Scientist: What surface does this 71-residue minibinder cover on KDO2-lipid IV(A) lauroyltransferase from Actinomycetes?

The target is: MSRRDALVTAAFRLGWRLTRAVPEPVAVAATERIADRVAARGGPRVDQLRRNLSLARPGAGEAELEVLVRAGLRSYARYWLDVFRLPSWPRARLVGTVHLDDGEDLRAALASGRGAIAFLGHLGNWDHAGAWSSLALTPIVTVAERLRPETVYEEFLAFRRSLGMEVLPLGDPATFPTLLRRLRGGAFVPLLADRDLSATGVEVDFLGERVRMAAGPAALAIATGAPLFPIGLHHEVRDGTRVLVLTVRPQVPVPARREGESAREHRRRATAELTQACADGLAAAVRAHPEEWHVLQPLSTADLPLRARG

The starting binder is: FDYDSFDYDSEDAEDIVYQLIQELENDDDSDDSFEEKLKKLRVIHKFFEKLAEDDDDYGHYWFFFTIIFGL

In silico complex, binder last:
Amino acid sequence: MSRRDALVTAAFRLGWRLTRAVPEPVAVAATERIADRVAARGGPRVDQLRRNLSLARPGAGEAELEVLVRAGLRSYARYWLDVFRLPSWPRARLVGTVHLDDGEDLRAALASGRGAIAFLGHLGNWDHAGAWSSLALTPIVTVAERLRPETVYEEFLAFRRSLGMEVLPLGDPATFPTLLRRLRGGAFVPLLADRDLSATGVEVDFLGERVRMAAGPAALAIATGAPLFPIGLHHEVRDGTRVLVLTVRPQVPVPARREGESAREHRRRATAELTQACADGLAAAVRAHPEEWHVLQPLSTADLPLRARG
Amino acid sequence: FDYDSFDYDSEDAEDIVYQLIQELENDDDSDDSFEEKLKKLRVIHKFFEKLAEDDDDYGHYWFFFTIIFGL
């Protein structure tokens, strides 16, 4: 472990201790005050969030957009706070504060052993959703990006594994074959797919822009026949309690192979069509609750920095 | 220690910030005032804010460092 990795690990552990040292209402209030200060100070990351959120509200005036940016920063700050406190939440809370809306077809697919794929965006709290699924629906198989320093990554991974999740590393050549095998065995595979700038990303229309999304969910659906569901995530208050709501959208069907179409041509067209349909479902979710869409990075291909590819 | 004149770009900066973190971790029965502790946190925050700006490997943590240490 490098000296810088040790330093970052130490900062993370101190921060972890500090976030747990106070009662949750105090932590939430402090977090919101800091988020408001970040919004007021501005900067390149806030400007990028403003740009991304303006796509969800194209007719918003400056004042309305400022309110939305502040709400978005508060939501993202709350996401981080909750992720750090998740391991300390009792199981009754992990389970009892999540609602699955319109989940009948998803539940039926899992119960029949067909498996299922969820196409997710960076909405709400996908870590809470994964914990809920593993405890109350079915253990999940998913993919996570390796984090630096590795000690931080392993701590997040240990919690997920303690709940029965199988977490595969992004970019490992064994990950896709493993997902195929798990899906054929009836697994539930939720994947964050709303942003993929790699060479294998799929260009789609999203919120009036050209963006690149992950091809993995469509590729898995084509290869396995497992049903593919776009799922939106947001928070609301139900009976006086803040809950996470997972809204399952209708299954996106794999397009049939056309007469004269090769297998390769079909996979390419079906991947594009499935990914576009999932993007449409996520766009509806983002428009409904734009403050819960946590993307502070460039999204539109028009916003990507011009740089030497090296 | 002069928190207000800390050189965030010095060769010693990482070692000093590490020591400040250890002092806060090990401060069970501290002579440090609350204000002294806040000064340490301010230095830690500013250091990691710069790190997240300057090093792509840690850029994804900038909001975490701000939320945790930005009091």

Colleague: A mostly helical, hydrophobic patch bordered by arginines. All structures and binding changes here are computed predictions, not observations.

Scientist: Rate Trp62Phe/Ile68Leu as a first round of replacements.

Colleague: Harmful to predicted binding. In the binder's third helix, Trp62 touches target Arg45 and Leu296, while the smaller phenylalanine reaches only Arg45. Leu68 keeps target Gly15 and adds Phe84. Lost reach at 62 may be the cost, but neither replacement is isolated.

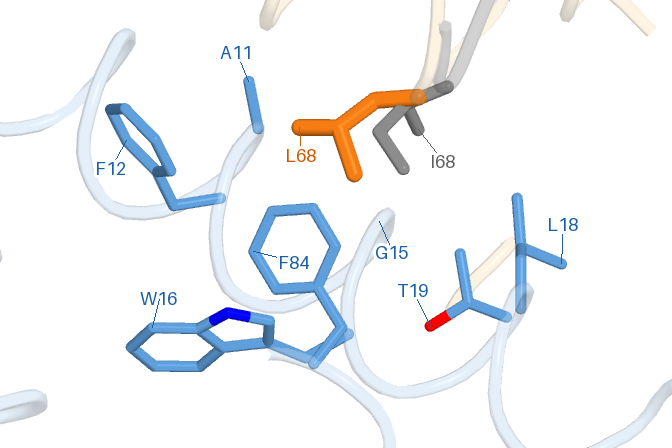
Ile68Leu near target Gly15 and Phe84, with the old side chain gray, the new one orange and target residues blue. These views use one predicted model apiece and draw its polar contacts as dashes; the discussion ignores those that don't recur across predictions.

Scientist: Should Phe64Trp/Ile68Ser bind worse than the template, our best design so far?

Colleague: No, it is predicted to bind about the same, so the starting design stays. In the third helix, Trp64 keeps target Phe12, Trp80 and Phe84 and adds Gly15, Trp16 and Thr19. Ser68 still meets Gly15. The larger ring might offset a loss of hydrophobic bulk at 68.

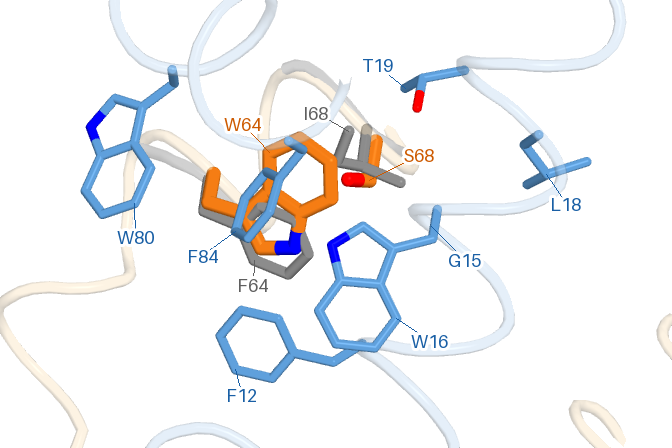
Phe64Trp/Ile68Ser among target Phe12, Gly15, Trp16, Trp80 and Phe84.

Scientist: Could Ala52Phe/Trp62Phe weaken the interaction?

Colleague: Yes, weakening is predicted. Ala52, in the binder's second helix, grazes target Arg45, whereas phenylalanine finds no stable partner. Position 62 again loses target Leu296, and binder Ile67 loses target Thr31 and Ile34. Either replacement could be responsible.

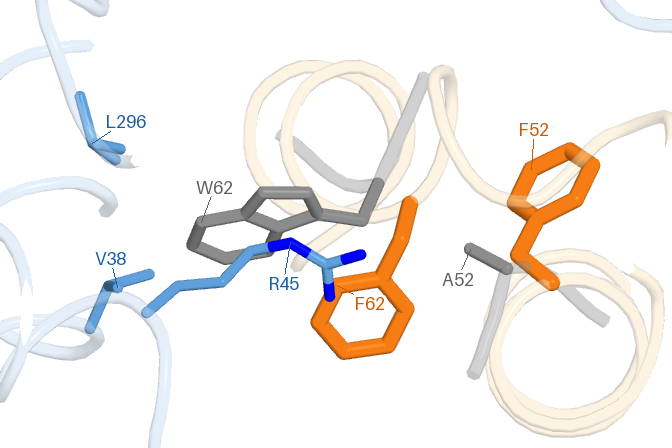
Ala52Phe/Trp62Phe beside target Val38, Arg45 and Leu296.

Scientist: How would you rate Ile44Thr?

Colleague: Beneficial, the prediction says, and it becomes the template. This second-helix isoleucine only brushes target Leu14, and threonine makes no lasting contact. Elsewhere, binder Asp9 gains a salt bridge and a backbone hydrogen bond to target Arg4, while some first-helix contacts disappear. Any benefit seems indirect, since the contacts at 44 don't explain it.

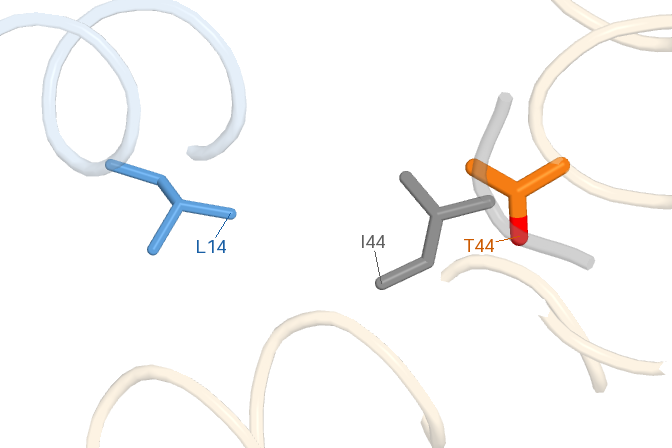
Ile44Thr near target Leu14.

Scientist: Should Glu25Thr/Phe63Ile bind worse than this template?

Colleague: No, it is expected to bind better, and both replacements carry forward. Position 25, in the first helix, keeps its backbone hydrogen bond to target Arg17. Position 63, in the third, trades target Val38 for Trp80 while retaining Tyr76 and Ala77. Binder Tyr61 also gains Trp80. A compact, branched side chain may fit better there, though the credit can't be divided.

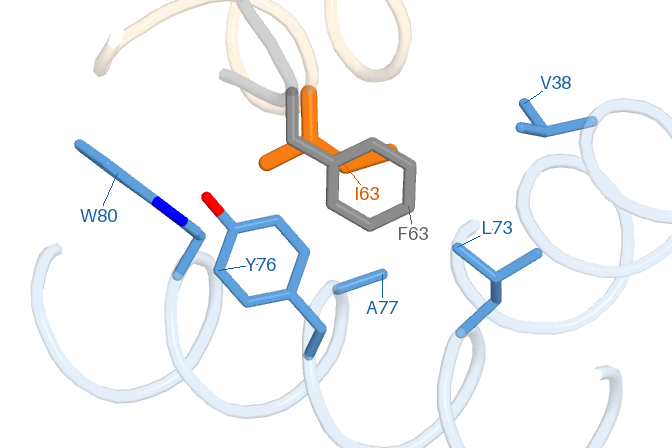
Phe63Ile among target Val38, Tyr76, Ala77 and Trp80.

Scientist: Could Phe64Asn weaken binding?

Colleague: Yes, modelled binding weakens. Binder Phe64 nestles against target Ala11, Phe12, Gly15, Trp80 and Phe84, but asparagine retains only Phe12 and Trp80. A small polar amide probably suits this aromatic pocket poorly.

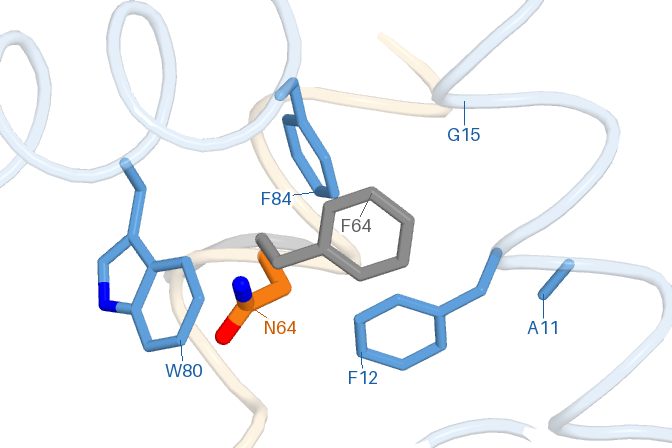
Phe64Asn beside target Ala11, Phe12, Gly15, Trp80 and Phe84.

Scientist: Rate Phe64Met for me.

Colleague: Harmful, as computed. Methionine keeps the target's Phe12, Trp80 and Phe84 but loses Ala11 and Gly15. Hydrophobicity alone seems insufficient. A broad, rigid ring may be what matters, which fits tryptophan being tolerated in its earlier pairing.

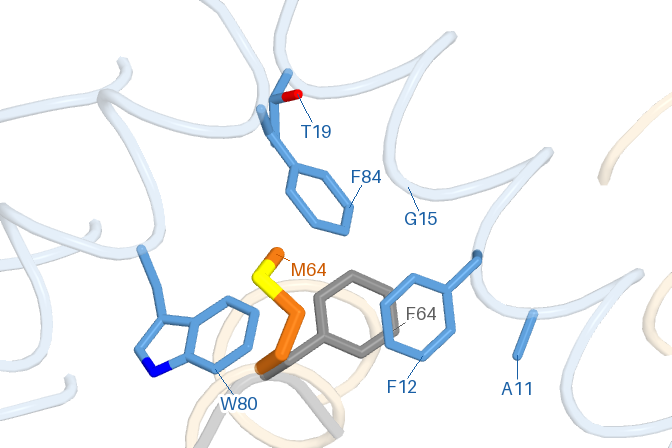
Phe64Met among target Ala11, Phe12, Gly15, Trp80 and Phe84.

Scientist: Would Asp57Pro/Phe64Asn bind worse than the template?

Colleague: Yes, far worse in the prediction. Binder Asp57, in the loop before the third helix, forms a salt bridge with target Arg148. Proline removes that charge and constrains the backbone, plausibly compounding the loss of the ring at 64. The variant can't be placed reliably, so its contacts are unknown.

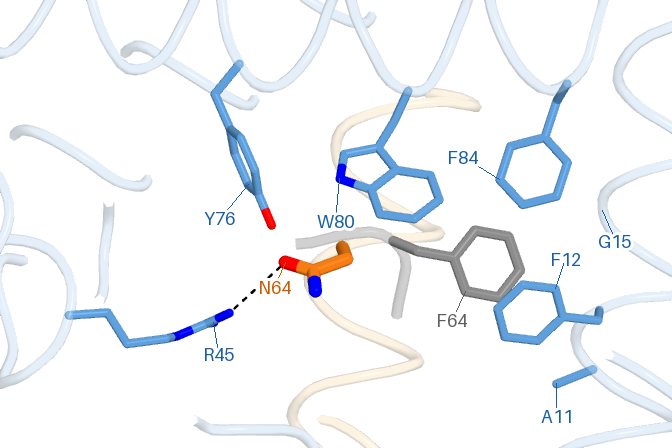
Phe64Asn with target Phe12, Arg45, Tyr76, Trp80 and Phe84.

Scientist: Could Ala52Phe alone weaken the interaction?

Colleague: Yes, the predicted loss is large. The backbone hydrogen bond to target Arg45 survives, but the ring adds no contact. Farther away, binder Asp9 loses target Arg4 while binder Asp55 gains it. Extra bulk may shift the binder's seating, consistent with the earlier pair containing this replacement, but the local contacts don't explain the size of the drop.

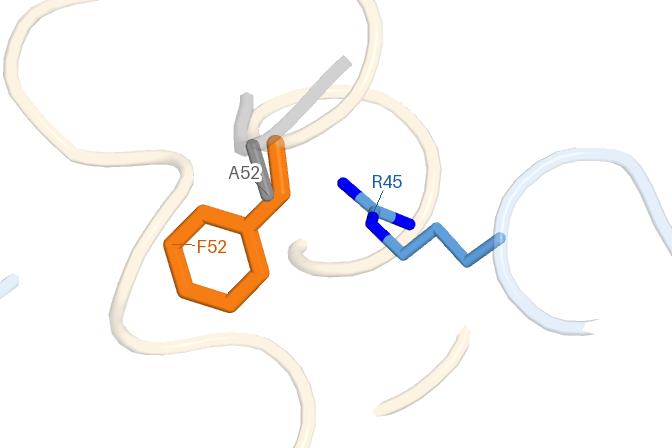
Ala52Phe beside target Arg45.

Scientist: How does Tyr18Leu/Phe69Trp rate?

Colleague: Very harmful to expected binding. Position 18, in the first helix, still touches target Leu7, and 69, in the third, still meets Ala11 and Leu14. However, binder Phe47, Phe48 and Phe64 lose target Arg4, Leu7 and Trp80, respectively. The size changes may disturb neighboring packing, though this round can't tell which matters.

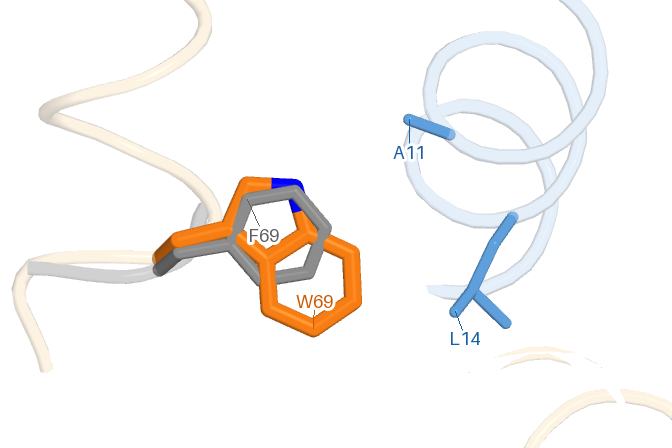
Phe69Trp against target Ala11 and Leu14.

Scientist: Should Leu71Phe bind worse than the template?

Colleague: No, computed binding is about the same, and the template keeps leucine. Either side chain at the binder's last position only skims target Arg37, so a ring probably has little to gain.

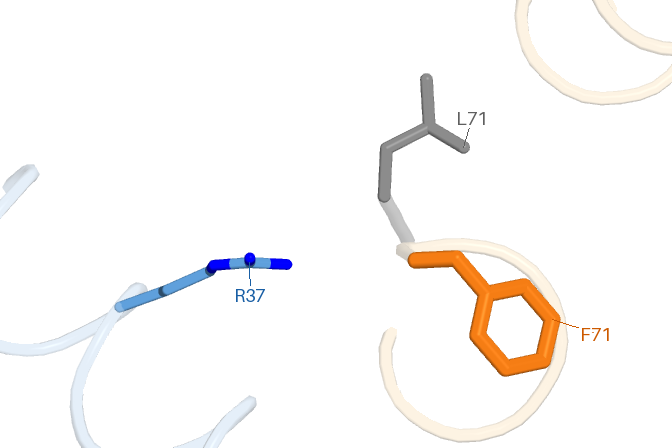
Leu71Phe near target Arg37.

Scientist: Might Trp62Met weaken binding?

Colleague: Yes, it is predicted to weaken greatly. In this template, Trp62 spans target Val38, Arg45, Tyr76 and Leu296, while methionine holds only Arg45. Together with both rounds containing Trp62Phe, this suggests that the site needs tryptophan's wide ring system.

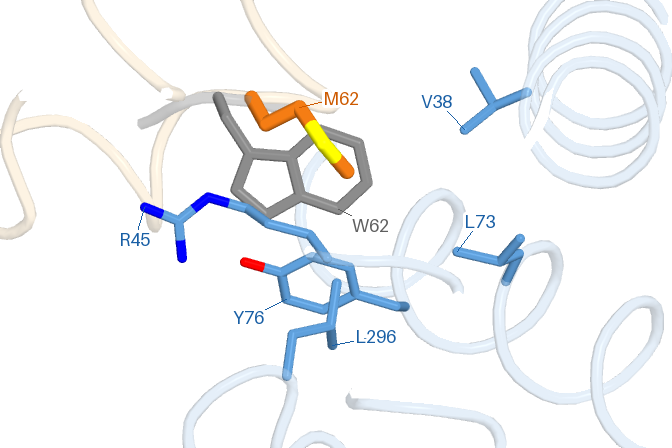
Trp62Met among target Val38, Arg45, Tyr76 and Leu296.

Scientist: Rate Ile63Lys as a replacement.

Colleague: Very harmful, by prediction. Binder Ile63 lies against target Tyr76, Ala77 and Trp80, and no dependable arrangement emerges with lysine. Phenylalanine and isoleucine both fit here, so the likely problem is burying a charge in a nonpolar site.

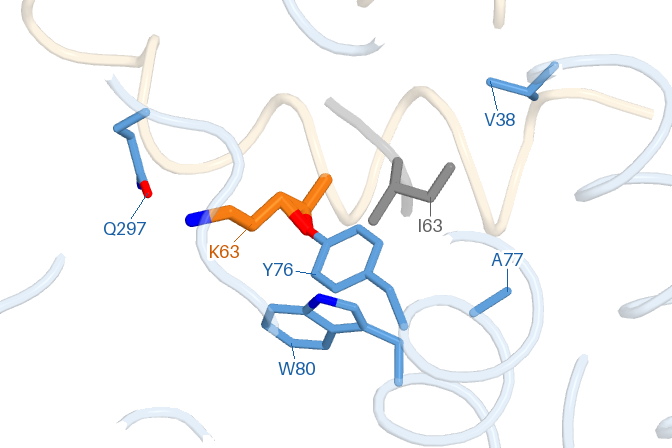
Ile63Lys beside target Tyr76, Ala77 and Trp80.

Scientist: Would Ile21Arg/Leu71Ala bind worse than the template?

Colleague: Yes, modelled binding is far worse, with no trustworthy placement. Ile21, in the binder's first helix, covers target Ala10, Ala11 and Leu14, a poor setting for a long, charged side chain. Leu71 hardly engages the target, so arginine is the likelier cause, though it isn't isolated.

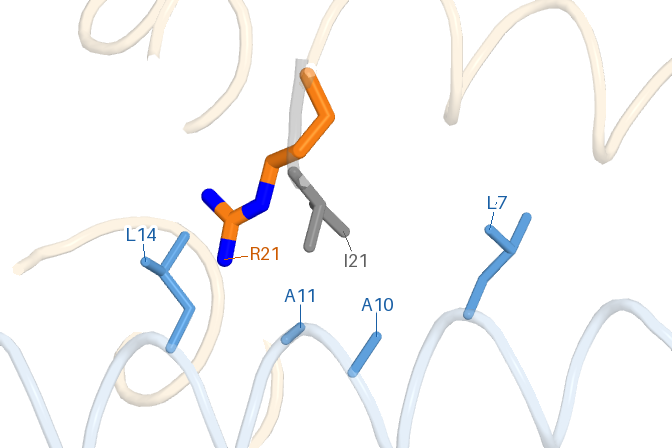
Ile21Arg, laid onto the template's pose, near target Leu7, Ala10, Ala11 and Leu14.

Scientist: Which design comes out best overall?

Colleague: The one carrying Glu25Thr/Ile44Thr/Phe63Ile. It is predicted to bind far better than the start, with a confidently modelled interface.

Its sequence is: FDYDSFDYDSEDAEDIVYQLIQELTNDDDSDDSFEEKLKKLRVTHKFFEKLAEDDDDYGHYWIFFTIIFGL

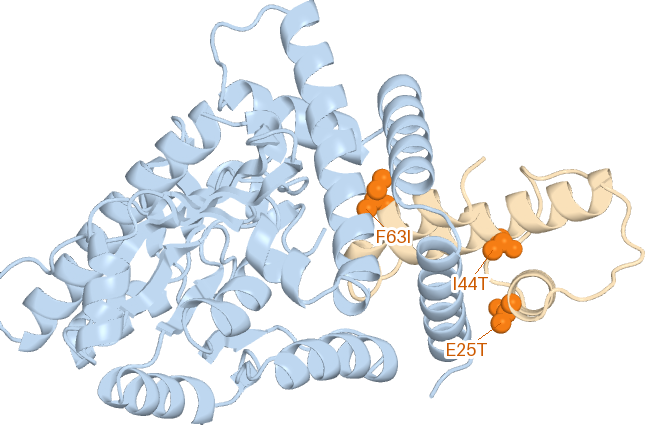
The whole final complex, with the target pale blue, the binder pale orange and the side chains of Glu25Thr/Ile44Thr/Phe63Ile as orange spheres.

Scientist: So what does this target want from a binder?

Colleague: The predictions favor a hydrophobic third helix with particular shapes: tryptophan at 62, a compact nonpolar residue such as isoleucine at 63, and an aromatic ring at 64 facing target Phe12, Trp80 and Phe84. Binder Ile21, Phe48 and Phe69 cover the target's nonpolar stretch from Leu7 to Leu14. Around the edge, binder Asp9, Glu14, Asp15, Glu49 and Asp57 pair with target arginines, though no round isolates their value.

They also favor threonine over isoleucine at 44 and a small residue at 52, while 71 accepts leucine or phenylalanine. They argue against shrinking the rings at 62 and 64, combining Tyr18Leu with Phe69Trp, and putting a positive charge at 63 or, probably, 21.